# Substitutions in a minibinder against a HutD-family protein

The target was a HutD-family protein from Alphaproteobacteria.

Target sequence: MSIRHLPASDYVTLPWKNGTGSTDEVCLLPEEATRDAFEVRVSRATIAEPGLFSAFAGVERTITLIEGAALSLDFGTHRAELAPLQPYTFDSGLTPHGNPTSGPVRVLNVMAARNAWKLGPARILTRGEHIETAQEEMIVLFAVRGGCEIAGSSQTVSLQEGDSALLDEHAFVGLLADAAVLAVPLKRGQVRD

Starting binder sequence: SEEELREEEEAELQAVLDVAEYIAEQSAAGKLSPEFLKRLLGMLGRRIKRYLEVVEENRRKRR

Backbone model:
Amino acid sequence: MSIRHLPASDYVTLPWKNGTGSTDEVCLLPEEATRDAFEVRVSRATIAEPGLFSAFAGVERTITLIEGAALSLDFGTHRAELAPLQPYTFDSGLTPHGNPTSGPVRVLNVMAARNAWKLGPARILTRGEHIETAQEEMIVLFAVRGGCEIAGSSQTVSLQEGDSALLDEHAFVGLLADAAVLAVPLKRGQVRD
Amino acid sequence: SEEELREEEEAELQAVLDVAEYIAEQSAAGKLSPEFLKRLLGMLGRRIKRYLEVVEENRRKRR
Repeated sequence: MSIRHLPASDYVTLPWKNGTGSTDEVCLLPEEATRDAFEVRVSRATIAEPGLFSAFAGVERTITLIEGAALSLDFGTHRAELAPLQPYTFDSGLTPHGNPTSGPVRVLNVMAARNAWKLGPARILTRGEHIETAQEEMIVLFAVRGGCEIAGSSQTVSLQEGDSALLDEHAFVGLLADAAVLAVPLKRGQVRD
Repeated sequence: SEEELREEEEAELQAVLDVAEYIAEQSAAGKLSPEFLKRLLGMLGRRIKRYLEVVEENRRKRR
């Protein structure tokens, strides 16, 4: 495994049953995983109206507002106000009330089961830079705005806006001017629940 | 505006420089295989081509 291209044209879109949003499934890991049992889940959600998030026990989530102006997450004890391109990590076993206060939004979710992976600090790349990965690490890349090229030792992969990639080798990510790429690192942790 | 055109050109040039600097760093560290170098040089060439396209496009706008 080195650089796995996940083009947006391959995402499967499922509307929510309550009609308040939809989810594009980007990937599930490992390959045999399901929405109910996964180590890593990457998804792009459209949130059109206020509603509660679903609970995913034992899962950490980094959520990033990639389209739209604002999303409020009300946990009861506190609130998080998400601005564009400011990743936010929380215990996905919680069920915050999400409110897209200035119209519909899209978010990019990277979810990791704590017994398998630890989420590292997410970043927004706006210039070309190298990304180092150790053998036990993986990086989720998502092209938020514009495109990029990922040059590794074995291949080069081009991402168009909206595409994703999984990276587990050292690579240089070359961005076009005005491009933005979300990078979410994961480090393999415990191998049990 | 002239300032916007210059900023665009500088950003595209910076993209070229970012790749070139990375190649130099990897070479100094002894971390460039022939295949990796080939891929990085391909990227560098594409960044140079993009920069020149933007400069030419903006030259037409300045007329």

All structures and outcomes here were predicted, with no experimental measurement behind them.

## 1. Arg39→Gln/Met43→Asn

With Arg39→Gln/Met43→Asn in helix 2, the binder scored far below the starting design. Arg39 had hydrogen-bonded to the backbone of target Ser153 and Ser154, while Met43 had rested against target Glu149, Ala151, Phe172 and Gly174. The variant could not be placed reliably, and neither substitution could be blamed alone.

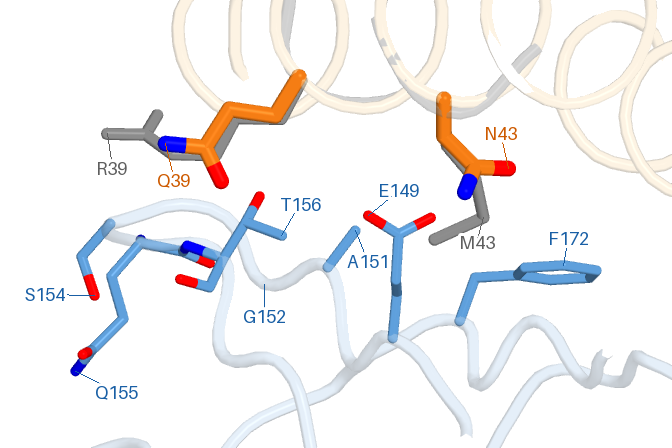
Arg39→Gln/Met43→Asn overlaid on the earlier pose, with old side chains gray, new ones orange and target residues, including Ser154 and Phe172, blue. Dashes in these pictures mark polar contacts in a single prediction; the discussion ignores those that don't recur across predictions.

## 2. Asp18→Trp

Asp18→Trp, in helix 1, lowered predicted affinity. The aspartate had formed a salt bridge with target Arg127 and a hydrogen bond to the Gly128 backbone. No dependable pose emerged, plausibly because a bulky, uncharged ring could not replace those interactions.

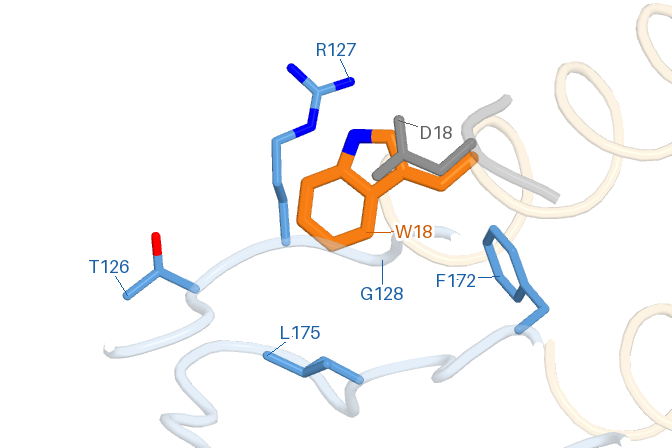
Asp18→Trp beside target Arg127 and Gly128.

## 3. Arg46→His

Arg46→His made the design less likely to bind, by the model. On helix 2, Arg46 had lain against target Glu149 and formed a salt bridge with it. Histidine, shorter and mostly neutral, probably could not sustain that pairing, although the variant's placement was uncertain.

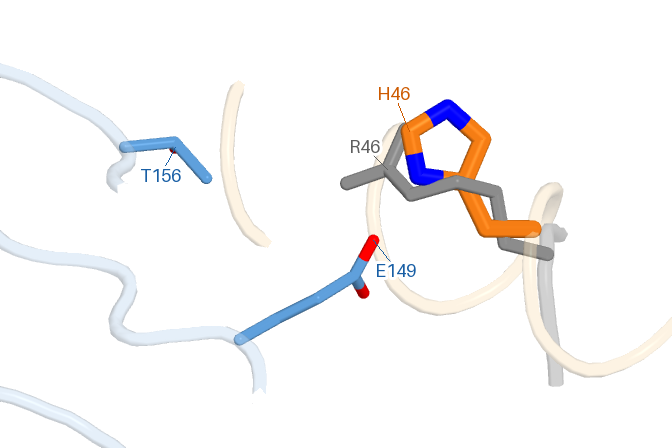
Arg46→His with target Glu149 and Thr156.

## 4. Tyr22→His

Tyr22→His was predicted to be harmless but offered no gain, so the starting sequence remained the working design. Both side chains reached from helix 1 to target His130 and Phe172, suggesting that a smaller aromatic ring could provide the same packing.

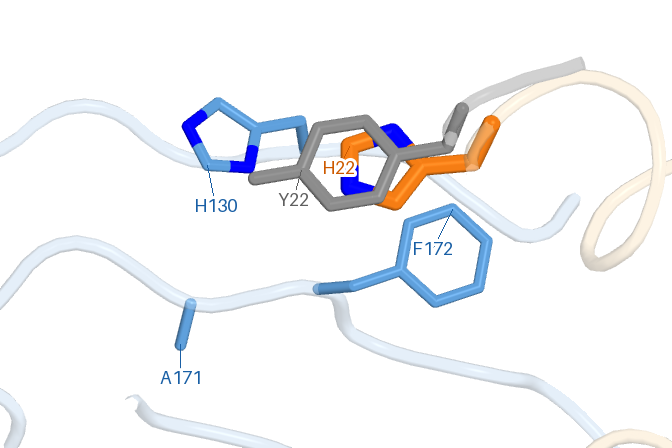
Tyr22→His near target His130 and Phe172.

## 5. Arg39→Tyr/Met43→Trp

The Arg39→Tyr/Met43→Trp variant was expected to be a weaker binder than the working design. Rigid rings replaced two flexible side chains, and no trustworthy pose resulted. Tryptophan may have crowded the target strands around Ala151 and Phe172, or tyrosine may have suited the Ser154 loop poorly; the pair did not separate these possibilities.

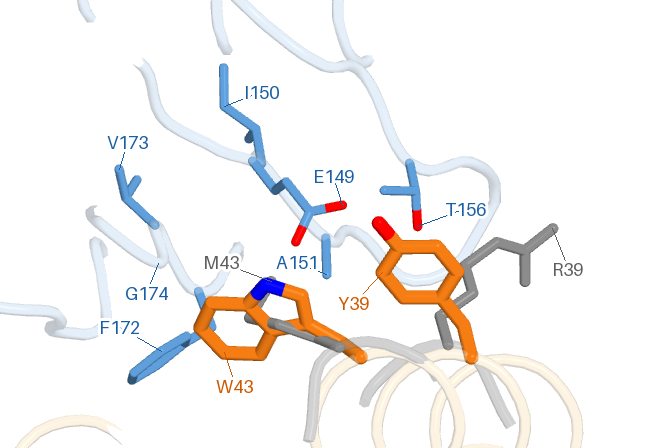
Arg39→Tyr/Met43→Trp overlaid on the earlier pose, with target Glu149, Ala151 and Phe172.

## 6. Phe36→Tyr

Phe36→Tyr gave much higher predicted affinity and entered the working design. The helix 2 phenylalanine had leaned on target Gly152 and Ser153. Tyrosine sat against Ala151 and Gly152 and hydrogen-bonded to the Ala151 backbone. Its hydroxyl probably helped by offering exposed target backbone a polar partner while the ring kept packing.

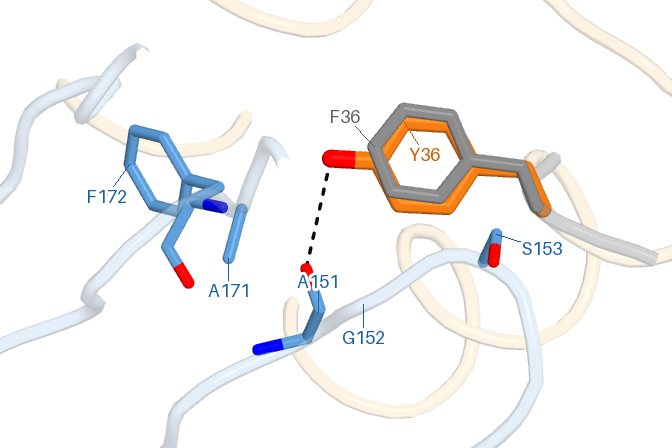
Phe36→Tyr beside target Ala151, Gly152 and Ser153.

## 7. Met43→Arg

Met43→Arg was predicted to be very harmful. Methionine had covered target Glu149, Ala151 and Phe172, whereas the arginine variant found no reliable placement. Despite the nearby glutamate, this patch seemed to prefer a flexible, nonpolar side chain, which would also fit the paired results with asparagine and tryptophan.

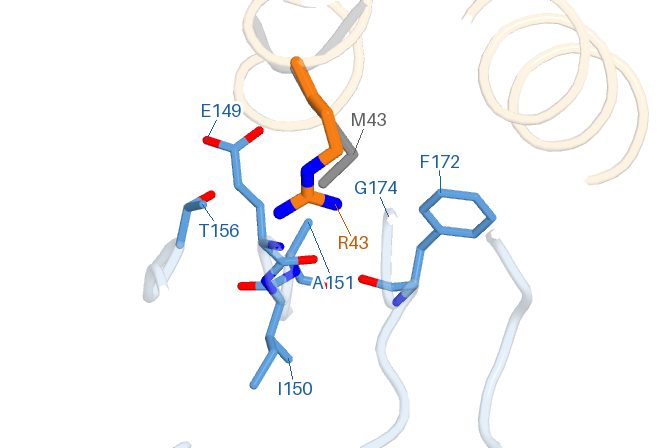
Met43→Arg overlaid on the earlier pose, with target Glu149, Ala151 and Phe172.

## 8. Ala11→Gln

Ala11→Gln scored below the working design. The helix 1 alanine had only grazed target Ala177 and Asp178; glutamine packed against both and hydrogen-bonded to the Asp178 backbone. These added contacts did not explain the decline.

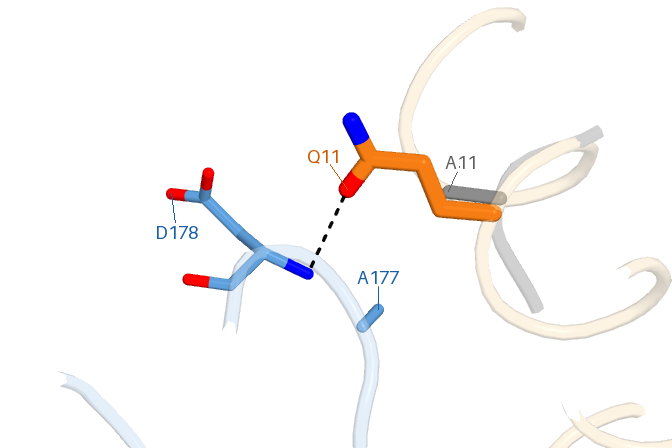
Ala11→Gln next to target Ala177 and Asp178.

## 9. Val19→Phe

By the model, Val19→Phe left the design far less likely to bind. Valine had met target Phe172 from helix 1, and the variant had no credible pose. A second phenyl ring may have been too large for the space between helix and strand.

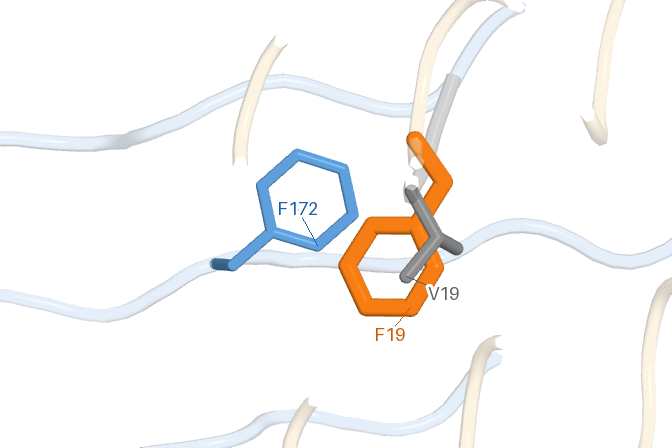
Val19→Phe with target Phe172.

## 10. Glu12→Met

Predicted affinity was much lower with Glu12→Met. Like glutamate, methionine reached from helix 1 to rest on target Ala177. Elsewhere, binder Tyr36 gained contact with target Ser153, binder Arg47 hydrogen-bonded to the target Gly174 backbone, and binder Met43 lost contact with target Ala151. These shifts did not clearly account for so large a drop.

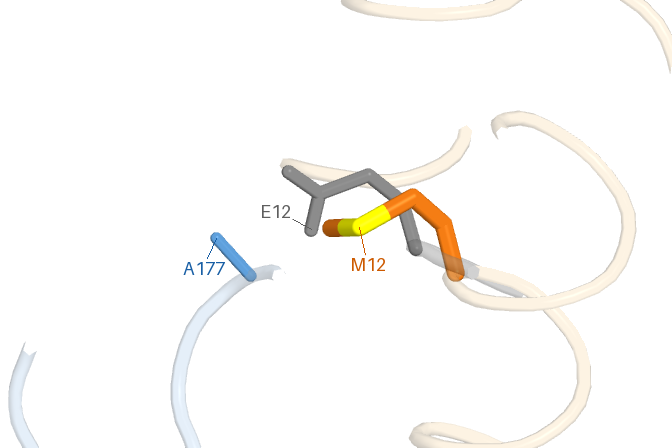
Glu12→Met beside target Ala177.

## 11. Glu12→Leu

Glu12→Leu scored far below the working design. Leucine kept the contact with target Ala177, and binder Arg47 again bonded to the target Gly174 backbone. Two nonpolar replacements had now fared badly, hinting that glutamate's charge or polarity mattered in a way the contacts did not reveal.

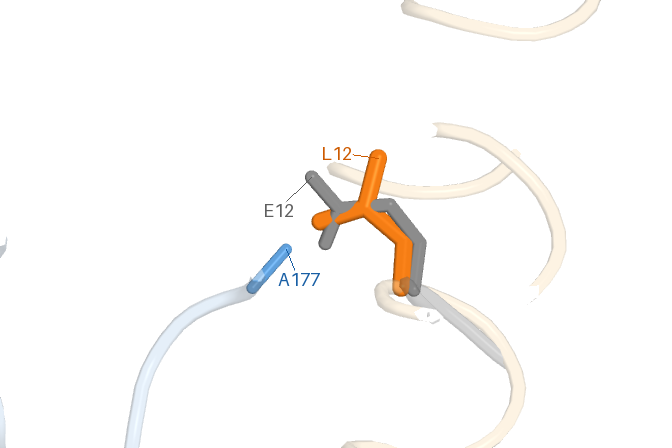
Glu12→Leu beside target Ala177.

## 12. Arg39→Gln

Arg39→Gln alone was predicted to be helpful and joined Tyr36 in the working design. Glutamine still lay against target Ser154 and Gln155, but exchanged arginine's hydrogen bonds to the Ser153 and Ser154 backbone for bonds to the backbone and side chain of Thr156. An amide can both donate and accept, which probably suited that strand residue.

Binder Tyr36 shifted from target Ala151 to Ser153, gaining packing and a backbone-to-backbone hydrogen bond, and binder Leu40 met target Phe172. The result pointed to Asn43 as the likely problem in step 1, although that variant had also lacked Tyr36.

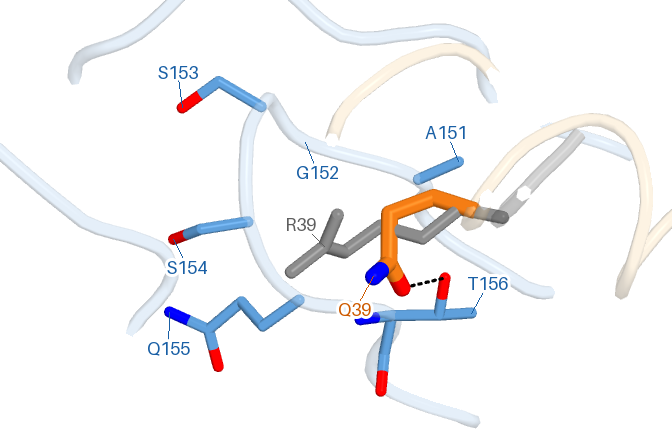
Arg39→Gln with target Ser154, Gln155 and Thr156.

## 13. Asp18→Glu

Asp18→Glu left predicted affinity about unchanged and was not adopted. Glutamate preserved the salt bridge with target Arg127 and the hydrogen bond to the Gly128 backbone. Packing against Gly128 disappeared, as did the contacts of binder Gln14 and Val19 with target Arg127 and Phe172, respectively. The carboxylate apparently mattered more than side-chain length.

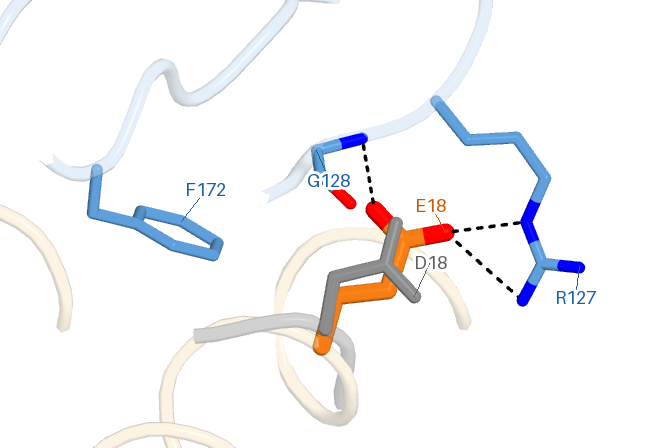
Asp18→Glu near target Arg127, Gly128 and Phe172.

## 14. Gln39→Met

Gln39→Met was expected to give a much weaker binder. Methionine touched target Ala151, Gln155 and Thr156 but made none of glutamine's hydrogen bonds. Binder Tyr36 also lost its hold on target Ser153, and binder Leu40 left target Phe172. Nonpolar packing seemed a poor replacement for the bonds to Thr156.

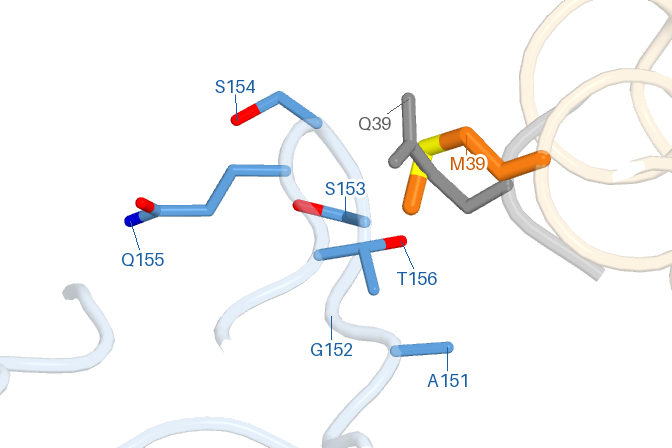
Gln39→Met with target Ala151, Gln155 and Thr156.

## 15. Glu12→Asp/Glu35→Trp

Together, Glu12→Asp/Glu35→Trp scored far below the working design. Asp12 still touched target Ala177. On helix 2, Glu35 had contacted only target Ser154, while tryptophan spread across Ser153, Ser154 and Gln155. Binder Tyr36 moved from target Ser153 back to Ala151, and binder Gln39 shifted its packing from target Ser154 to Thr156. Either the shorter acid or the bulky ring could have been responsible.

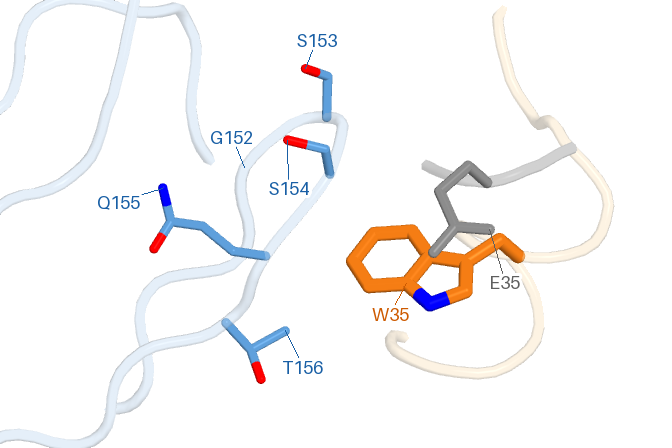
Glu35→Trp beside target Ser153, Ser154 and Gln155.

## 16. Gln39→Tyr

Gln39→Tyr was predicted to be strongly harmful. Tyrosine stayed against target Ser154 and Gln155 but hydrogen-bonded to the Ser154 backbone instead of Thr156. Binder Asp18 and Tyr36 gained packing with target Arg127 and Ala151, respectively, yet the Tyr36 and Leu40 contacts lost in step 14 were lost again. This supported the inference that glutamine's fit at Thr156 also helped seat its neighbors.

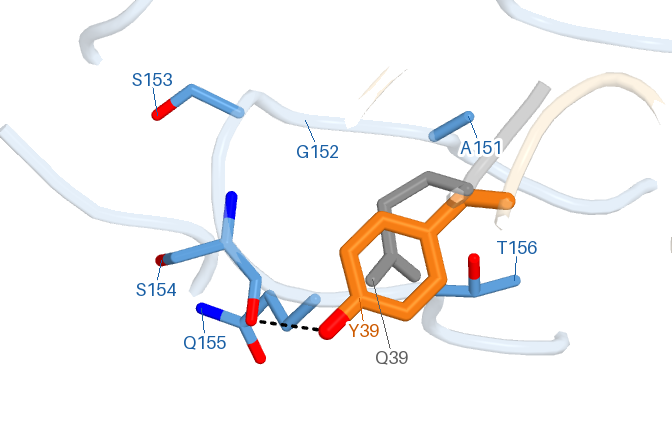
Gln39→Tyr near target Ser154, Gln155 and Thr156.

## 17. Ala15→Ser/Asp18→Ser

With Ala15→Ser/Asp18→Ser in helix 1, the design was less likely to bind, by the model. Ala15 had only brushed target Leu175, and serine hydrogen-bonded to its backbone. Ser18, however, lost the salt bridge to target Arg127 and the bond to Gly128. Binder Gln14 also left Arg127, while binder Arg47 reached target Leu176. Losing the acid may have outweighed any gain, though neither substitution was tested alone.

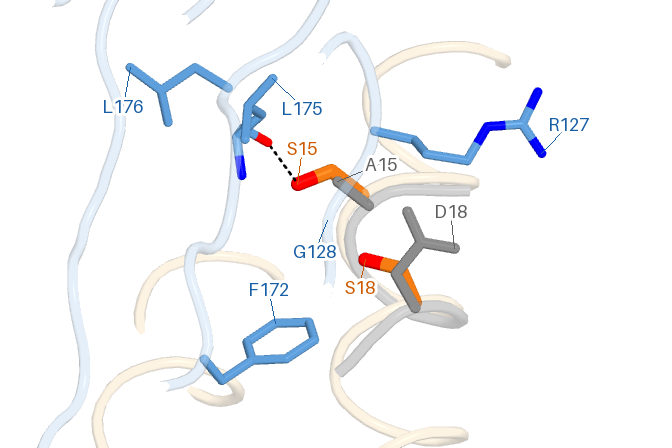
Ala15→Ser/Asp18→Ser with target Arg127, Gly128 and Leu175.

## 18. Ala15→Asn/Glu21→Arg

Ala15→Asn/Glu21→Arg scored above the working design, and both helix 1 substitutions were kept. Where alanine had scarcely reached the target, Asn15 hydrogen-bonded to the backbone of Leu175 and Ala177. Binder Glu12 gained a bond to the target Ala177 backbone, and binder Arg47 settled against target Leu176.

Glu21 had made no lasting target contact, whereas Arg21 brought a positive charge near target Arg127, which would ordinarily repel. The new hydrogen bonds offered a plausible explanation, but neither substitution could be credited separately.

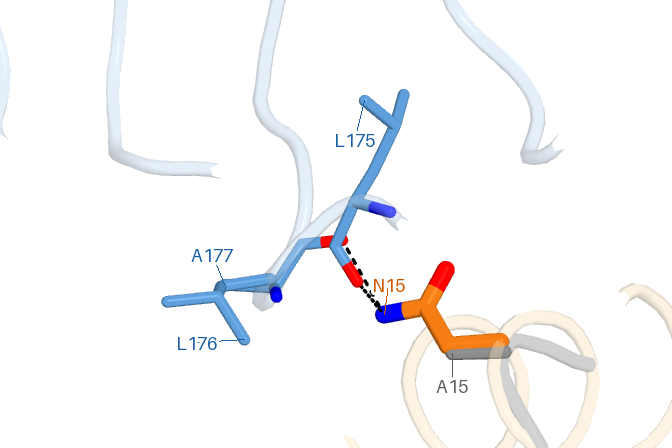
Ala15→Asn beside target Leu175, Leu176 and Ala177.

## The final design

The best design carried Ala15→Asn/Glu21→Arg/Phe36→Tyr/Arg39→Gln. It scored far above the start, and its interface was predicted with confidence.

Final binder sequence: SEEELREEEEAELQNVLDVARYIAEQSAAGKLSPEYLKQLLGMLGRRIKRYLEVVEENRRKRR

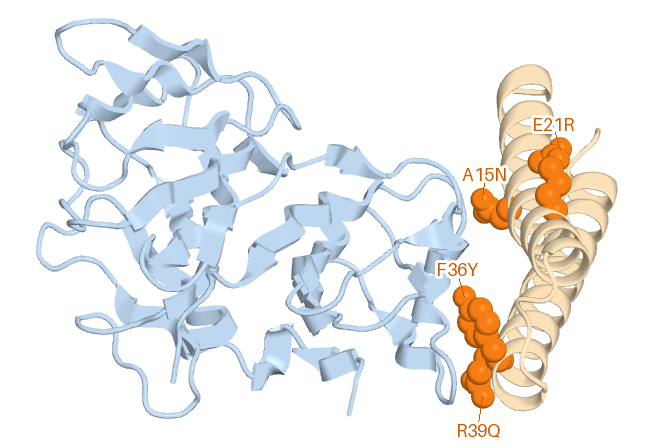
The whole final complex, with the target pale blue, the binder pale orange and side chains that differ from the start as orange spheres.

## What the predictions favored

On binder helix 2, the predictions favored side chains that combined packing with hydrogen bonding. Tyr36 lay on target Gly152 and Ser153 and, in the final complex, also bonded to the Phe172 backbone. Gln39, bonded to target Thr156, was preferred to arginine, methionine or tyrosine. Flexible, nonpolar Met43 suited the target patch around Ala151 and Phe172, and Arg46 supplied a long, positive partner for target Glu149.

On binder helix 1, they favored glutamate at 12, either acid at 18 facing target Arg127, compact valine at 19, and tyrosine or histidine at 22 against target His130 and Phe172. Asn15, bonded to target backbone, was favored in combination with Arg21.

The predictions argued against removing the charges at binder positions 18 and 46, putting a large ring at 19 or a positive charge at 43, and making 12 or 39 nonpolar. Extra contacts alone, as with Gln11, did not ensure higher predicted affinity.